Side-chain requirements of a minibinder against a bacterial DUF4440 domain-containing protein

The site on this bacterial DUF4440 domain-containing protein mixes aromatic and aliphatic side chains with charged ones, many of them acidic. A binder must therefore cover nonpolar surface while accommodating groups that are costly to remove from water. The design examined here is a 69-residue helical minibinder that meets the site mainly through its fourth helix. All structures and binding outcomes are computed, and none has been measured.

Target sequence: MSPEEQLLRLEKEFAEAVVKNDPEAIARFVADDWIIIDADGGIVDKVRFLTVVKSHDLTHEIMESDDIRVRVYGDSAVVTTLTRTKGKFMRQDFSTQERSTDFFVKVDGRWQCVLTQLTRFAK

Starting binder sequence: GITPETVIERVREVAGDEPAEDVRELARGVDDPERVFEITVAYAKRVGNEKLYDEFLVILFFYRRLKRQ

This is the structural model for those sequences.
Amino acid sequence: MSPEEQLLRLEKEFAEAVVKNDPEAIARFVADDWIIIDADGGIVDKVRFLTVVKSHDLTHEIMESDDIRVRVYGDSAVVTTLTRTKGKFMRQDFSTQERSTDFFVKVDGRWQCVLTQLTRFAK
Amino acid sequence: GITPETVIERVREVAGDEPAEDVRELARGVDDPERVFEITVAYAKRVGNEKLYDEFLVILFFYRRLKRQ
């Protein structure tokens, strides 16, 4: 399986873990030092992200990705997507559409995401 | 929806009655839930409540992200 095929599979498996609201499965996708940077420059780390998943303050019902582009550079990779989500935050419905950039590194034969950058998709 | 009262009740669930009432007093007259989240984060940092700080820092992050969708 090519690195590109491996990363496409991982993106699909991550979306499935998110929709299952499974913090352990999500944690396996991301590195211990993973961060999310949102469109406004806010940063959240892995531990804090998993806190709101574990508490059910954030749940997802839909996570669908289009326009997935994979670029592999040895043991590093960049994956960009256009991702739509639906779910609940503090029991209120939400939906999003964002351009996501994920940086991956391969360590001990396994790809892990080390950074997710989110960009607001223009109206 | 998310209101100042729902934010204060979430403080109670995370950290108990005393922090919830402290935040209620600090947020007196505040109608914007985002401001109540900010007050909570600042309060938690000031009093050294790490659990409340960590939880609400990330809640505020997602509130801002989702508000702008």

Each candidate carries one mutation and is compared with the parent, the best design up to that point.

1. The first candidate has threonine in place of Ile2, a loop residue that rests against the target's Phe89, Met90 and Gln92. The modelled interface deteriorates. No reliable bound arrangement is predicted for the variant, so the explanation is tentative: a smaller, more polar side chain may cover this largely nonpolar patch poorly.

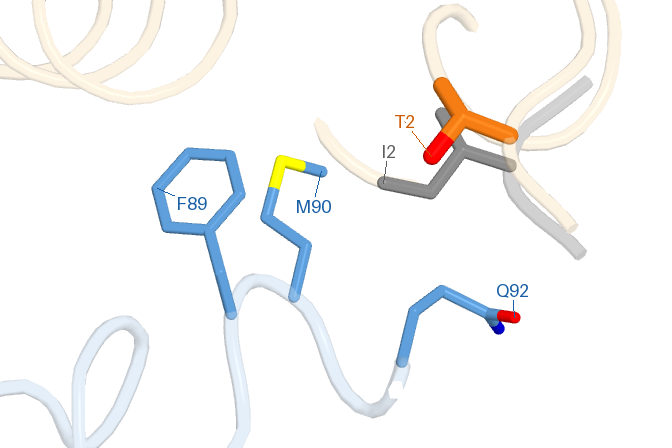
Threonine (orange) in place of Ile2 (gray), with target residues Phe89, Met90 and Gln92 in blue. Throughout, dashed lines are the polar contacts of just the one model drawn; the discussion ignores those that don't recur across predictions.

2. Isoleucine in place of Phe37 alters a third-helix residue that lies against the target's Met90. The computed outcome is essentially unchanged, and the parent stays. Ile37 makes no consistent target contact, but binder Ile59 now reaches Met90 and binder Glu13 forms a salt bridge with target Arg91, which may compensate.

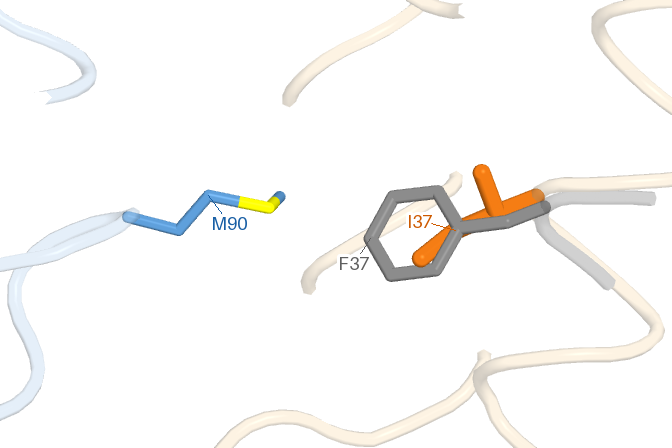
Isoleucine in place of Phe37, shown with target Met90.

3. In the fourth helix, aspartate in place of Arg65 reverses the charge of a residue that pairs with target Glu98 and touches target Leu118. The mutation is computed to be roughly neutral and is not kept. Asp65 sits near the like charge of Glu98, a cost perhaps offset by a salt bridge that appears between binder Glu13 and target Arg91.

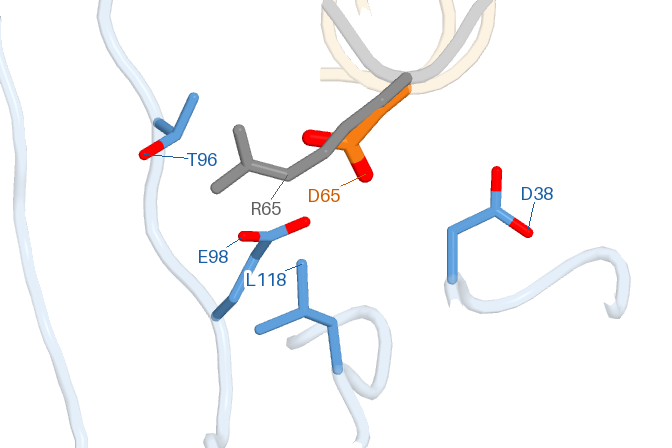
Aspartate in place of Arg65, with target Asp38, Thr96, Glu98 and Leu118.

4. Tyrosine in place of Phe37 adds a hydroxyl to the ring that meets target Met90. This is computed to be unfavorable. Tyr37 only grazes Met90, and binder Ile2, Arg10 and Glu55 lose their respective contacts with target Phe89, Met90 and Ser55. Accommodating the hydroxyl may shift the binder, at a cost that new contacts from its Leu66 and Gln69 do not repay.

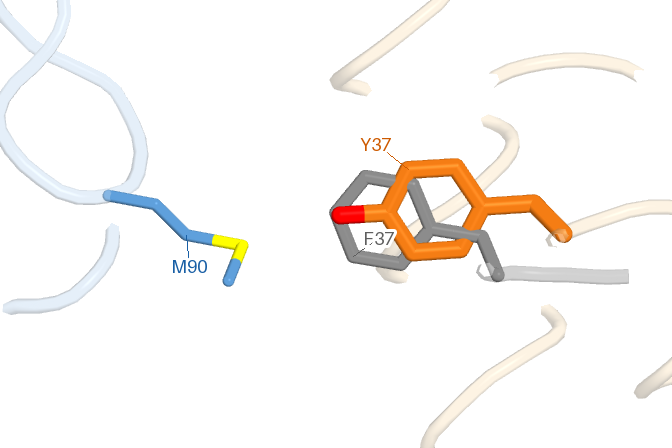
Tyrosine in place of Phe37, shown with target Met90.

5. Aspartate in place of Ile2 puts a charge at the position that contacts target Phe89, Met90 and Gln92. The modelled interface deteriorates, and the binder cannot be placed with confidence. Together with the threonine result, this suggests that the patch needs a nonpolar partner, since a carboxylate would give up water there for little return.

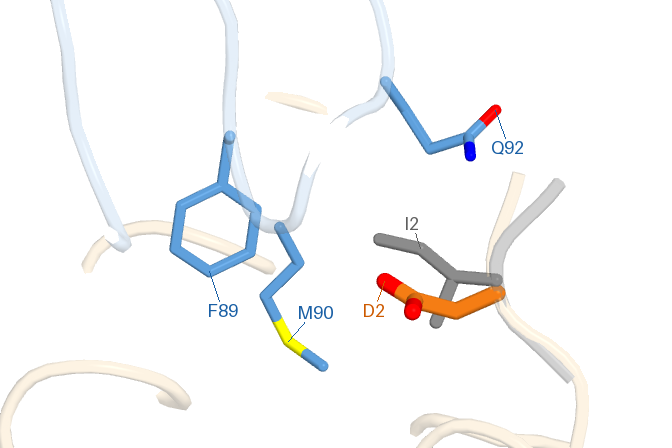
Aspartate in place of Ile2, with the variant laid onto the parent's pose beside target Phe89, Met90 and Gln92.

6. The next candidate has methionine in place of Arg10, a first-helix residue that forms a salt bridge with target Asp57 and leans on target Met90. The change is computed to be unfavorable. Met10 still touches Met90 but cannot pair with the aspartate. Binder Ile2 and Phe37 both lose Met90, and Ile2 also loses target Phe89, so the arginine probably helps hold this whole region in position.

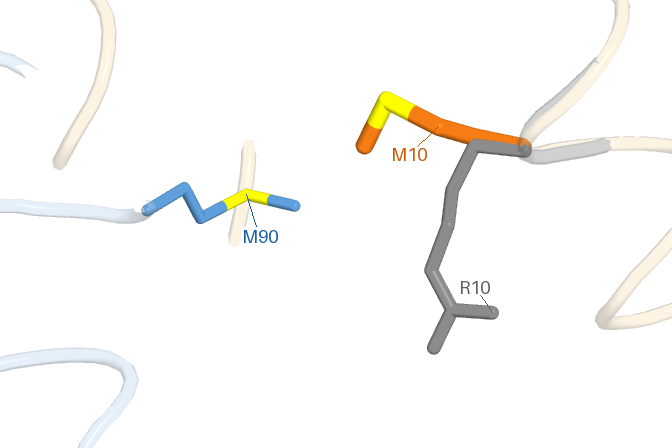
Methionine in place of Arg10 beside target Met90, with the parent laid onto the new pose.

7. Tyrosine in place of Leu57 enlarges a fourth-helix residue that lies along target Arg48. The modelled interface improves, and this candidate becomes the parent. Tyr57 keeps the Arg48 contact and adds a hydrogen bond to the backbone of target Ile43. The likely advantage is that the ring preserves packing while carrying a hydroxyl to a polar group that leucine cannot engage.

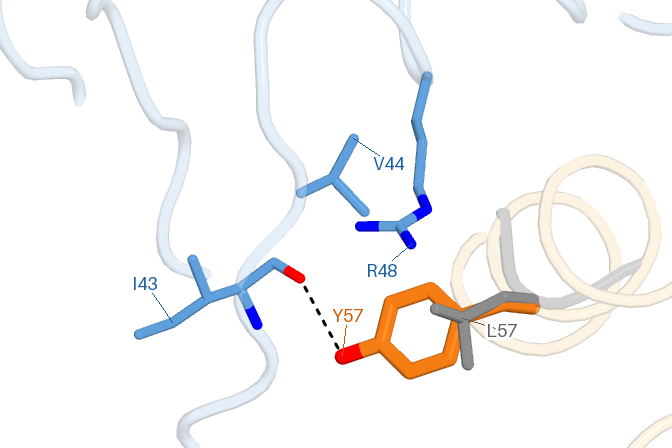
Tyrosine in place of Leu57, with target Ile43, Val44 and Arg48.

8. With Tyr57 carried forward, alanine in place of Ile59 shortens a side chain that touches target Asp57 and Phe89. The modelled interface is about as good as before, and the parent is retained. Ala59 still meets Phe89, although binder Tyr63 loses that ring and binder Ile2 loses target Met90. Bulk at position 59 appears to contribute little.

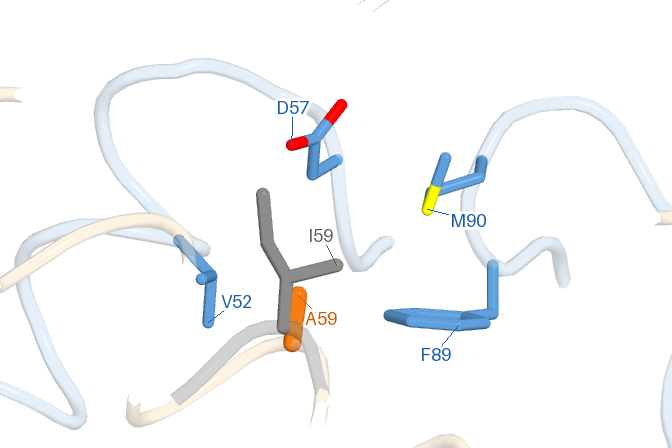
Alanine in place of Ile59, with target Val52, Asp57, Phe89 and Met90.

9. Serine in place of Val58 introduces a small polar group where the binder nestles among target Val44, Arg48 and Val52. The computed effect is negligible, so valine stays. Ser58 touches Arg48 and hydrogen-bonds to its backbone, while the contacts with both target valines and the bond from binder Tyr57 to target Ile43 disappear. The gain and losses may roughly cancel.

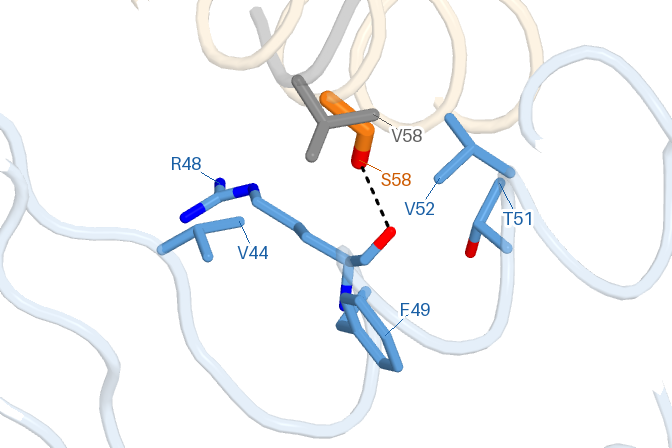
Serine in place of Val58, with target Val44, Arg48, Phe49, Thr51 and Val52.

10. Aspartate in place of Arg65 recurs in the Tyr57 parent, where the arginine still pairs with target Glu98 and touches target Leu118. Here the mutation is computed to be unfavorable. Asp65 lies near two target carboxylates, Asp38 and Glu98, and no new salt bridge appears elsewhere. Greater repulsion without compensation could explain the difference from the third candidate.

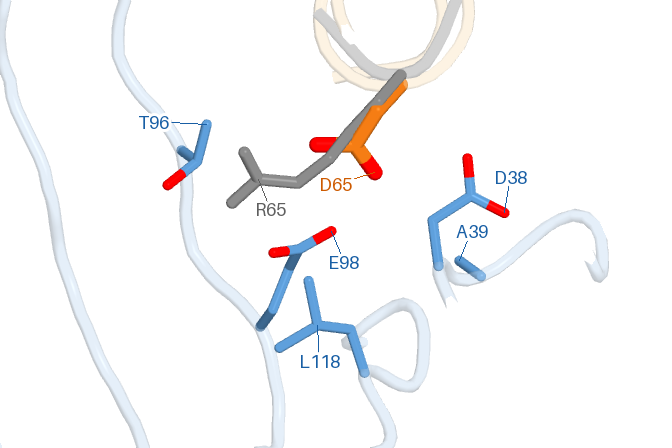
Aspartate in place of Arg65, with target Asp38, Ala39, Thr96, Glu98 and Leu118.

11. Alanine in place of Leu66 trims a fourth-helix residue that spans the target's Phe89 and Phe94. The modelled interface deteriorates. Ala66 reaches only Phe94, and binder Ile2, Arg10 and Glu55 lose contact with target Phe89, Met90 and Thr51, respectively. A side chain long enough to bridge both rings seems to help seat the rest of the binder.

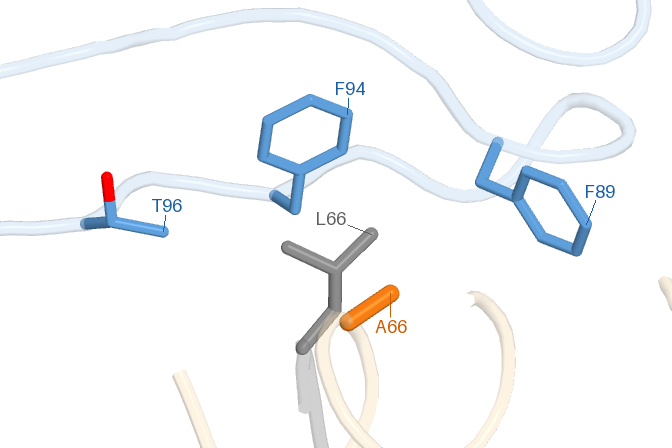
Alanine in place of Leu66, with target Phe89, Phe94 and Thr96.

12. Methionine in place of Phe37 exchanges the ring resting on target Met90 for a flexible nonpolar chain. The mutation is computed to be neutral and is not adopted. Met37 merely brushes Met90, which suggests, as the isoleucine variant does, that close contact from this position is dispensable.

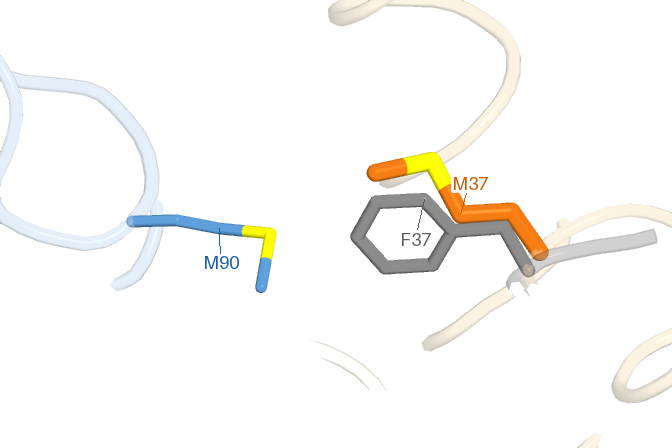
Methionine in place of Phe37, shown with target Met90.

13. Leucine in place of Glu55 removes a fourth-helix charge that, in the current parent, touches target Thr51 and lies near target Asp57. The modelled interface improves greatly, making this candidate the parent. Leu55 fits against both Thr51 and the neighboring target Val52. The gain probably combines relief of charge repulsion with better nonpolar packing, although this one mutation cannot separate the two.

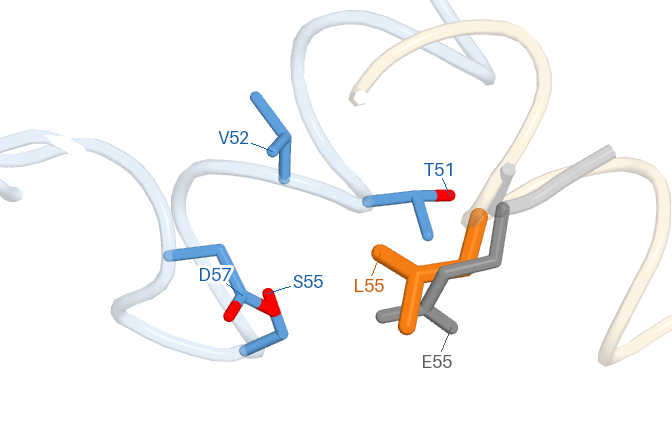
Leucine in place of Glu55, with target Thr51, Val52, Ser55 and Asp57.

14. In the parent bearing Leu55 and Tyr57, leucine in place of Phe37 again changes a partner of target Met90. The computed outcome holds level, and phenylalanine remains. Leu37 has no persistent target contact, while binder Ile59 gains Met90 and binder Phe61 gains target Ile36. The position appears to tolerate nonpolar side chains of several shapes.

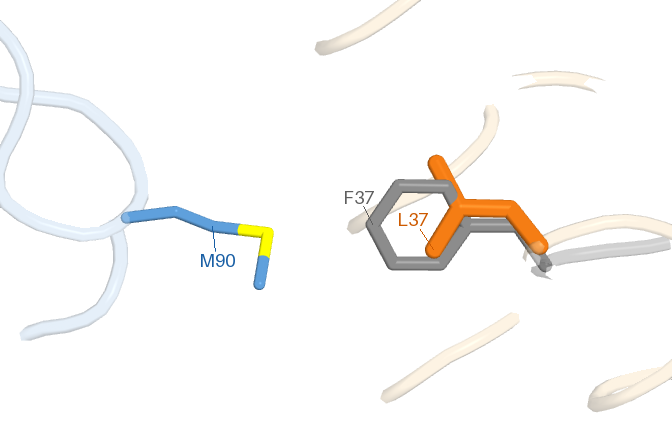
Leucine in place of Phe37, shown with target Met90.

15. Glutamine in place of Gly1 adds a side chain at the binder's amino terminus, which scarcely reaches target Gln92. The modelled interface neither improves nor deteriorates appreciably, so glycine is kept. Gln1 makes a backbone hydrogen bond to Gln92, but such a bond at a presumably mobile chain end may offer little over one to water.

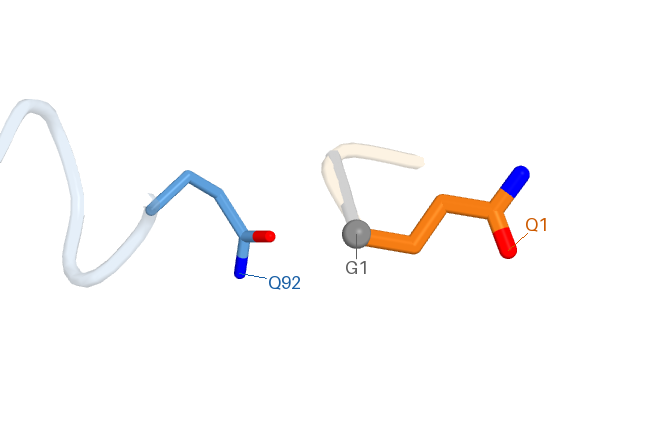
Glutamine in place of Gly1, shown with target Gln92.

16. Valine in place of Phe62 shrinks a fourth-helix residue that contacts target Phe49, Val52, Leu58 and Phe89. The mutation is computed to be strongly favorable and is carried forward. Val62 retains only Leu58 and Phe89, while binder Tyr57 gains target Val44 and binder Phe61 gains target Ile36. The smaller side chain may let the helix settle more closely, though the contacts alone do not explain so large a gain.

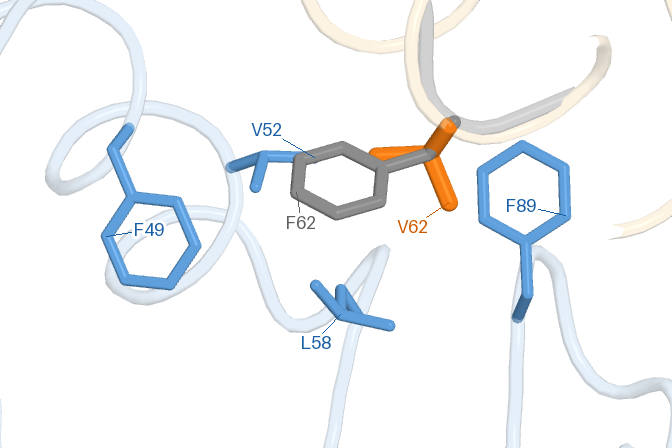
Valine in place of Phe62, with target Phe49, Val52, Leu58 and Phe89.

The best design overall has leucine in place of Glu55, tyrosine in place of Leu57 and valine in place of Phe62. Its interface is confidently predicted and is computed to be far more favorable than that of the starting design.

Final binder sequence: GITPETVIERVREVAGDEPAEDVRELARGVDDPERVFEITVAYAKRVGNEKLYDLFYVILFVYRRLKRQ

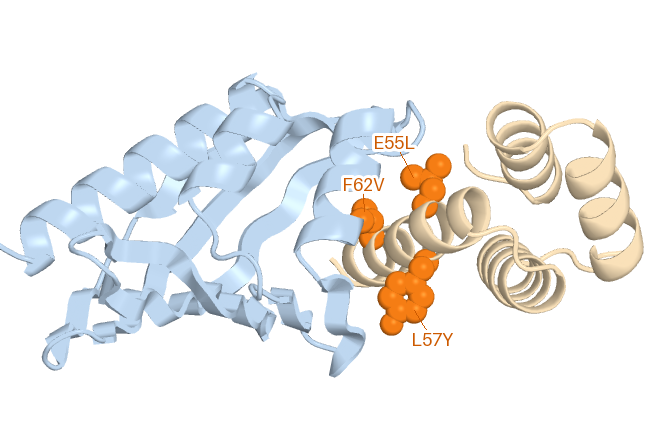
The final complex, with the target in pale blue, the binder in pale orange and the side chains that differ from the start as orange spheres.

Against this target, the predictions favor a fourth helix with a largely nonpolar face and carefully sized side chains. Binder position 55 prefers leucine to glutamate beside target Thr51 and Val52, and position 57 benefits from a tyrosine that reaches the backbone of target Ile43. Position 62 prefers compact valine to phenylalanine, whereas position 66 needs more reach than alanine offers to span target Phe89 and Phe94. Binder Phe61 covers the target strands around Ile36 and Val44, though no candidate tests it. Outside this helix, the predictions favor nonpolar Ile2 against the target's Phe89 and Met90.

Around that core, the favored charges complement the target's, with binder Arg10 facing Asp57 and binder Arg65 facing Glu98. Salt bridges from binder Glu13, Asp54 and Arg68 to target Arg91, Arg48 and Asp40, respectively, are also modelled but untested. Binder positions 1, 58 and 59 tolerate the mutations tried, and position 37 accepts several nonpolar residues but not tyrosine. The predictions argue against small polar residues at position 2, against acidic side chains near the target's Asp38, Asp57 and Glu98, and against assuming that a larger side chain with more contacts fits better.